Researcher: The target is a blue (type 1) copper domain-containing protein from Gemmatimonadota, and the binder is a 90-residue minibinder.

The target sequence is: MTMTPRTLALVALLLAACGGAKDAAPAGDAAPAAPTAPAATGKVIEIQMITDGTSNRYEPAEIEAHPGDVLRFTLQVGVHNVHFLADSNPGIPNLPPASDMLQLPGQTVDVIVNFPVGKTIYFQCDPHALLGMVGHVKIES

The starting binder is: QNEENRLLTKEEYREIVRELKKKLREMRKYVKNPKGLSPIELKYAKMDLRDFEKSFEVFKKLFKKGKATRRFFKLILLLYKAFIKNFIDR

The predicted pose of the binder on its target:
Amino acid sequence: MTMTPRTLALVALLLAACGGAKDAAPAGDAAPAAPTAPAATGKVIEIQMITDGTSNRYEPAEIEAHPGDVLRFTLQVGVHNVHFLADSNPGIPNLPPASDMLQLPGQTVDVIVNFPVGKTIYFQCDPHALLGMVGHVKIES
Amino acid sequence: QNEENRLLTKEEYREIVRELKKKLREMRKYVKNPKGLSPIELKYAKMDLRDFEKSFEVFKKLFKKGKATRRFFKLILLLYKAFIKNFIDR
């Protein structure tokens, strides 16, 4: 019995298409609004998920963020996900579940920073964590 | 949960190694004679294979240090599942 990828692809397609392509005009510089984080109250922090010939990594892997910021993980190359593993973040509320595995360049996962100030929150790429593809978000006031 | 984070017994380790070796042989065989992959797709398949090999070696080292768990096995399986989905069952 297979979960059909049509359901997941539809959600990903909606996130990629919803609102972003149509919103280019008002910012003066024609940058399209990101389709997955219009409700965020803070800034968007861009994080690339990269494979090159020697490593799998997040860039940046060490992040400072404030409550209300959005962490936007964008797939550049490879097959990656983002997981704020509960066992590595004991007592931290509001951890999102493991994201789906991203496999198409340009796919994104948005995570709203809703974690306690003063904490450092661990995240990893599940298939590449043993190879060191991990990161941290320090929550600043 | 806690069962996934429990240290593997020697018997569990042997079973997992046997399974990982079977998957590795399957991946290597496919990369040697790929069916309809473009050059760039073959490059990505080879990268995933290399990451599987490296992760398997790390897993074996973790067991020798008394640190290998079933969670690590499941993480390695994600590489295999992505390989199958992206290159064989696509």

Where do they meet?

Modeller: At a site made mostly of target loops, including the stretches T51 to N56, V77 to V79 and D126 to L131, along with D87, M101 and Q103. The binder faces it mainly with helices 2 and 3. Every structure here, and every gain, loss or neutral effect, is a computational estimate rather than a measurement. Each mutant is compared with the parent sequence, meaning the best design so far.

Researcher: What does M47H do, in the binder's helix 2?

Modeller: It is predicted to weaken binding. The methionine rests against target T51, and histidine keeps that contact while also reaching G53 and T54. Touching more of the loop brings no benefit, perhaps because a rigid, polar ring suits this spot less than a flexible, nonpolar chain. M47 stays.

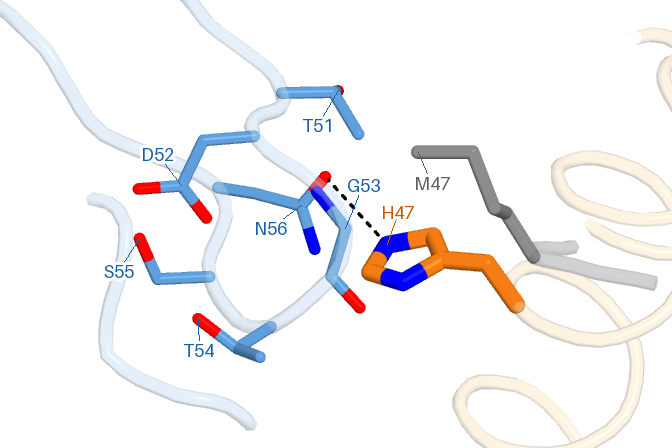
M47H near target T51, G53 and T54, with the old side chain gray, the new one orange and target residues blue. Only one of the repeated predictions is pictured each time, with dashes for its possible hydrogen bonds; a bond that most other predictions lack is treated as absent in the text.

Researcher: How about V58F in helix 2 together with L78H in helix 3?

Modeller: That mutant is far less likely to bind, by the model. In the parent sequence, V58 meets target L130, while L78 lies across target M101, D126 and P127. The mutant has no reliable placement on the target. Extra bulk at 58 or polarity at 78 could be responsible, but their effects cannot be separated.

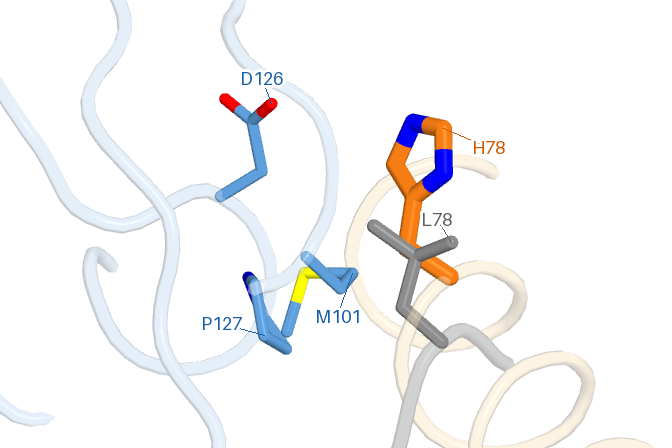
L78H beside target M101, D126 and P127.

Researcher: And K54F, in helix 2?

Modeller: Predicted binding diminishes sharply. The lysine lies against target L131, and with phenylalanine no dependable complex emerges. An aromatic ring might seem a natural partner for leucine, but lysine already offers a hydrocarbon stem, and its flexibility or charged tip may matter too.

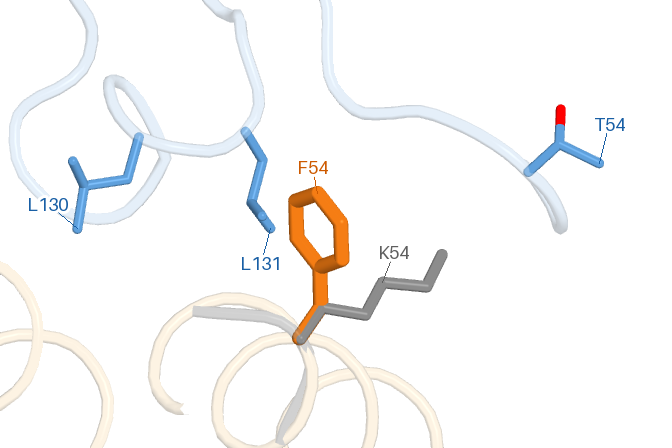
K54F laid onto the parent's pose, with target T54, L130 and L131.

Researcher: What happens with N5Y, in the loop near the binder's N terminus?

Modeller: It is predicted to bind worse. The asparagine hydrogen-bonds to target D87, whereas tyrosine only leans against it. Binder R71 also loses its salt bridge to D87, and binder L78 loses contact with target D126, although binder M47 picks up target D52. Giving up polar partners for the aspartate is a plausible cost.

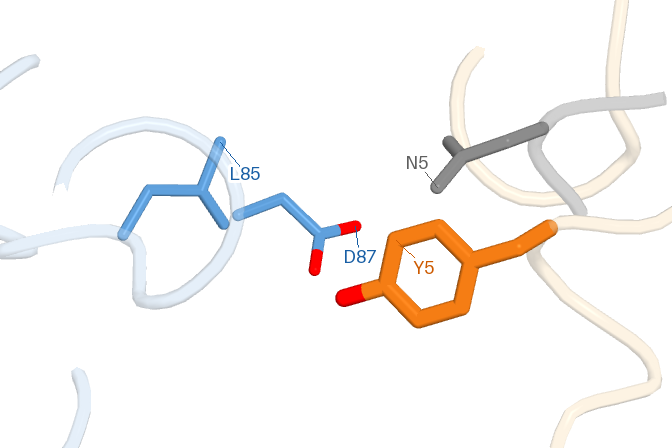
N5Y next to target L85 and D87.

Researcher: Suppose M47R in helix 2 is combined with F72Y in helix 3.

Modeller: The pair is predicted to diminish binding. Arginine still touches target T51, and tyrosine still touches target L130, so the contacts don't explain the drop. Both substitutions add polarity to nonpolar positions, but neither can be singled out.

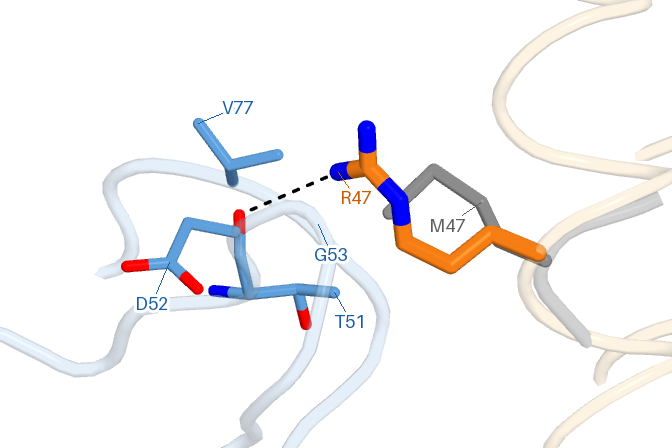
M47R with target T51, D52, G53 and V77.

Researcher: What about A82S, in helix 3?

Modeller: The model makes this mutant much less likely to bind. Alanine only grazes target V79, and the serine version cannot be placed with confidence. Serine favors helices less than alanine does, but so slight a contact leaves the size of the loss unexplained.

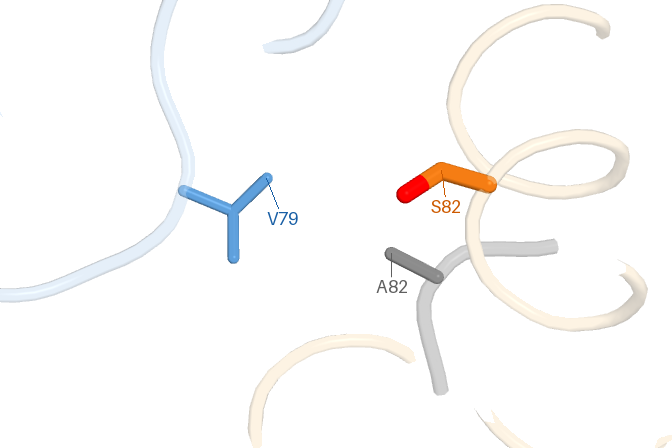
A82S beside target V79.

Researcher: How do R50Q and D51Y fare together, as neighbors in helix 2?

Modeller: They are predicted to weaken binding greatly. Binder R50 merely brushes target G53, but D51 hydrogen-bonds to target N56 and H128 and sits against H128 and L131. The mutant has no convincing bound arrangement. Replacing a compact hydrogen-bond acceptor with a large ring is a reasonable suspect, though R50Q may contribute.

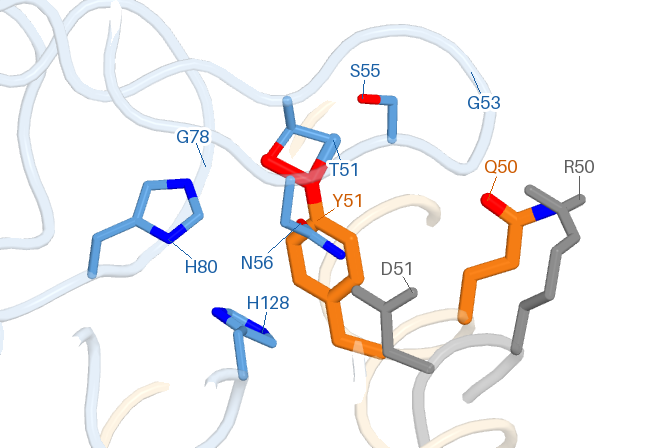
D51Y and R50Q among target residues including G53, N56 and H128.

Researcher: And L62T, further along helix 2?

Modeller: It is predicted to bind far worse. Leucine makes only glancing contact with target L130, yet with threonine the binder finds no trustworthy position. Threonine branches close to the backbone, which may disturb the helix or the binder's own packing. The starting design remains the parent sequence.

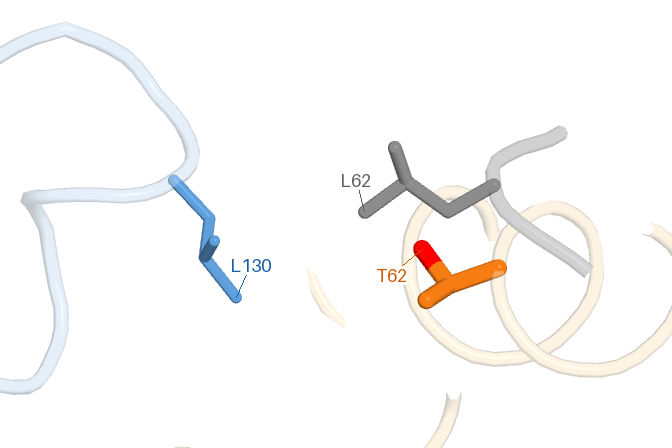
L62T near target L130.

Researcher: What does A82N do, in helix 3?

Modeller: It is predicted to boost binding greatly, and this mutant becomes the parent sequence. Where alanine grazes target V79, asparagine lightly touches V79, M101 and P127, and the whole binder shifts. Binder N5 settles against target D87, binder S55 meets target L130, and binder M47 moves from target T51 to G53. Binder D51 loses both its hydrogen bond and its packing with target H128.

The gain may come from this overall repositioning, since the asparagine's own contacts are faint. Serine is polar too, so the amide's reach or shape probably matters more than polarity alone.

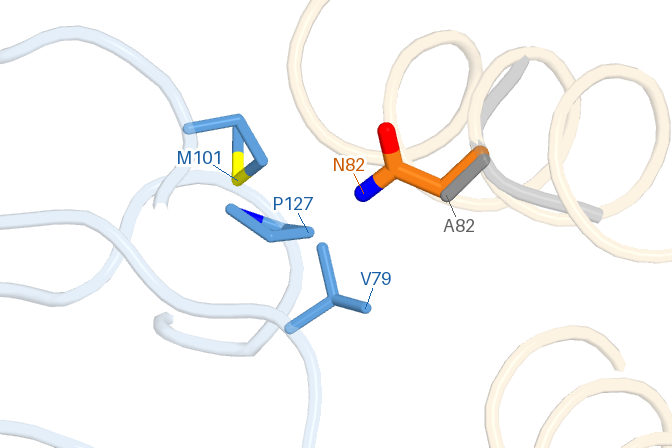
A82N with target V79, M101 and P127, the old binder laid onto the new pose.

Researcher: On that background, what about L62I in helix 2?

Modeller: A large weakening of binding is predicted. Isoleucine skims target L130 just as leucine does, but the binder shifts. Its S55 and V58 come away from L130, and its N5 loses packing against target D87, although binder D51 regains target H128 and binder N82 presses on target M101. Isoleucine and threonine both branch at the beta carbon, so leucine's shape may be what supports this helix.

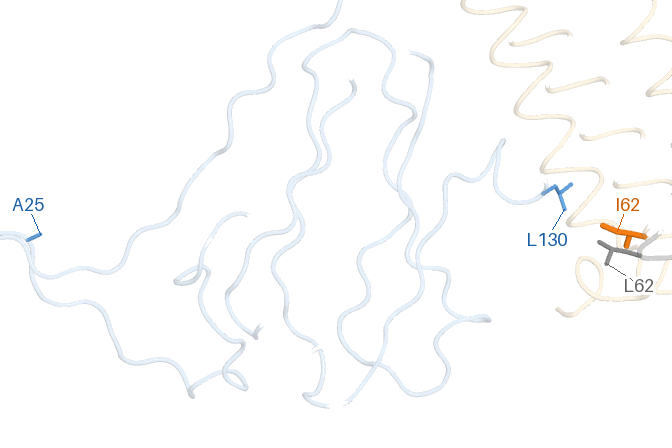
L62I with target A25 and L130.

Researcher: What comes of V58I in helix 2 plus L78S in helix 3?

Modeller: By the model, binding becomes far less likely. In the parent sequence, V58 contacts target L130 and L78 covers target D126 and P127, while the mutant yields no reliable complex. Serine removes much of the nonpolar surface at 78, and isoleucine adds bulk at 58. Either could matter.

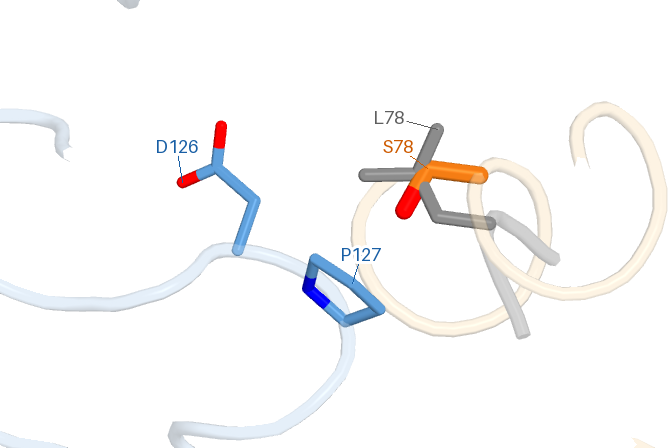
L78S beside target D126 and P127.

Researcher: And L78R alone?

Modeller: That substitution is predicted to diminish binding severely. Leucine lies against target D126 and P127, and with arginine the binder's position becomes uncertain. One might expect a salt bridge to the aspartate, but a nearby opposite charge does not guarantee one. Leucine's nonpolar fit against the proline seems more valuable, which is also consistent with the paired mutants carrying histidine or serine here.

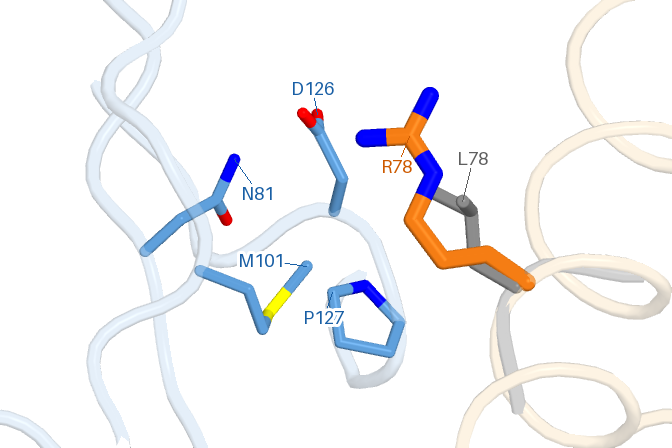
L78R laid onto the parent's pose, with target N81, M101, D126 and P127.

Researcher: How does L75N fare, one turn earlier in helix 3?

Modeller: It is predicted to strengthen binding, so it joins A82N in the parent sequence. Both leucine and asparagine sit against target D126, so no new partner accounts for the gain. A small amide may simply suit the polar surroundings of an aspartate better than a hydrocarbon does.

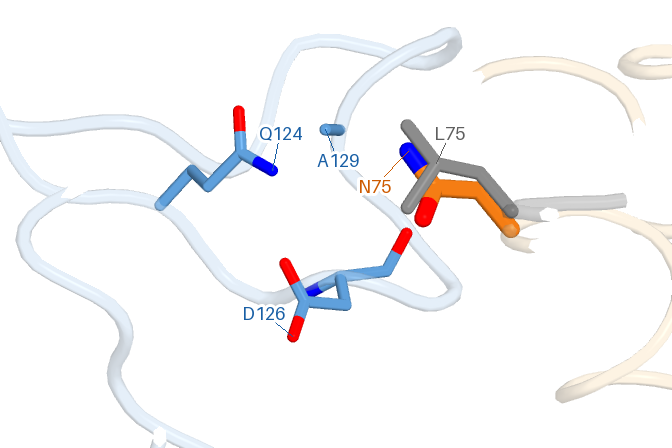
L75N near target Q124, D126 and A129.

Researcher: What about I76V with L79K, both in helix 3?

Modeller: This mutant is predicted to bind much worse. Binder I76 rests on target L130 and binder L79 on target P127, and after the change no credible bound structure appears. Valine shortens one nonpolar side chain, while lysine brings a charge to the other contact. Both could erode the hydrophobic patch, and their shares are unknown.

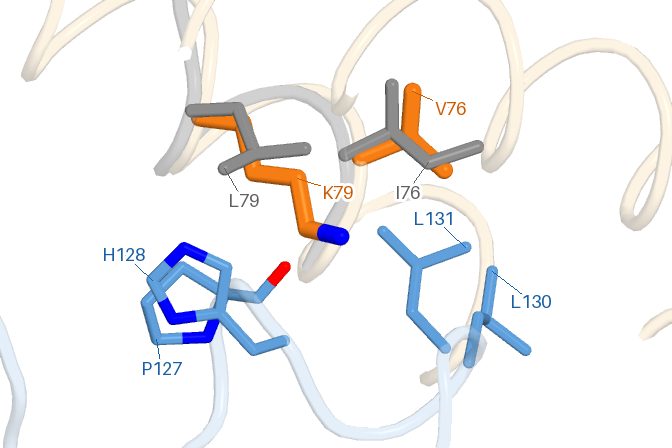
L79K and I76V laid onto the parent's pose, with target P127, H128, L130 and L131.

Researcher: And I40M, in helix 2?

Modeller: Predicted binding is essentially unchanged. Neither isoleucine nor methionine keeps a consistent contact with the target, so a swap between nonpolar residues here plausibly has little to act on. The parent sequence keeps I40.

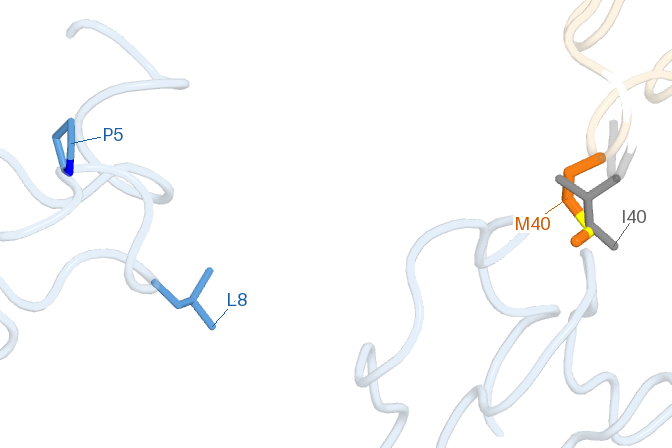
I40M with target P5 and L8.

Researcher: What happens with Y44M in helix 2 and N86Q in helix 3?

Modeller: Together they are predicted to bind better, and both are carried forward. Tyrosine lies against target V77, whereas methionine meets target T51. Asparagine at 86 only brushes target V79 and Q103 in the parent sequence, while the longer glutamine settles against V79. Binder L79 also gains contact with target H128. More flexible side chains may fit this end of the site better, but neither substitution can take the credit alone.

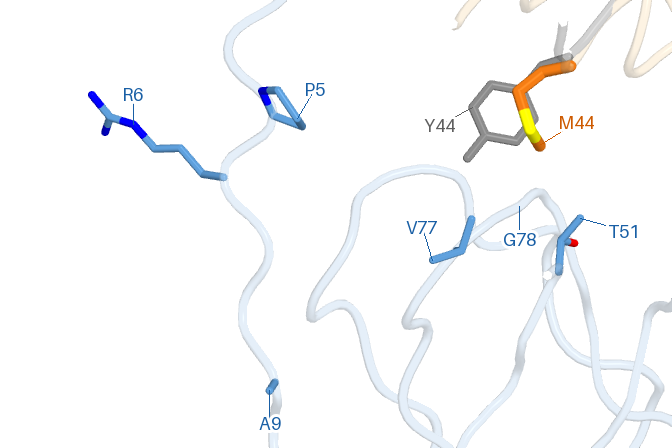
Y44M among target residues including T51, V77 and G78.

Researcher: Which design is best overall?

Modeller: The one carrying Y44M, L75N, A82N and N86Q. It is predicted to bind far better than the starting design, and its interface is modelled with confidence.

Its sequence is: QNEENRLLTKEEYREIVRELKKKLREMRKYVKNPKGLSPIELKMAKMDLRDFEKSFEVFKKLFKKGKATRRFFKNILLLYKNFIKQFIDR

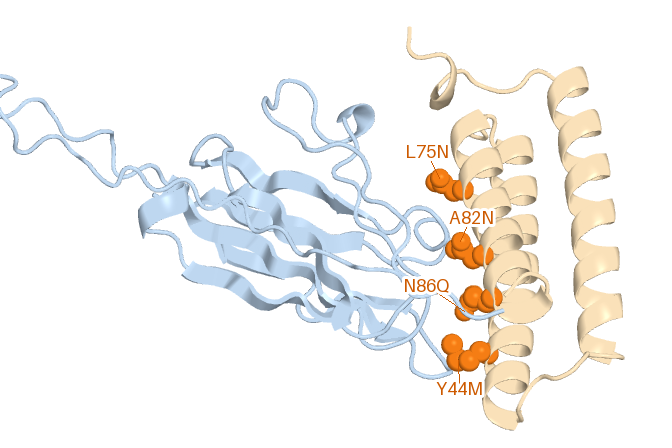
The whole final complex, with the target pale blue, the binder pale orange and side chains that differ from the start as orange spheres.

Researcher: So what does this target want from a binder?

Modeller: The predictions favor a nonpolar center. Binder V58, F72 and I76 gather around target L130, while binder L78 and L79 cover target P127 and reach M101 and H128 respectively. Binder K54 lies along target L131, and leucine is preferred at 62 despite its faint contact.

Around that center, they favor well-placed polar groups. In the final complex, binder D51 hydrogen-bonds to target N56, and binder N75 to the backbone of target D126. Target D87 takes hydrogen bonds from binder N2 and N5 and a salt bridge from binder R71. Asparagine at 82, the substitution with the largest predicted gain, fits against target V79 and M101, with binder Q86 also on V79. Flexible methionines at 44 and 47 cover target T51.

They disfavor aromatic rings at 5, 47 and 54, beta-branched residues at 62, arginine at 78 and serine at 82. Added bulk at 51 or 58 and a charge at 79 also look risky, though that evidence comes only from paired substitutions.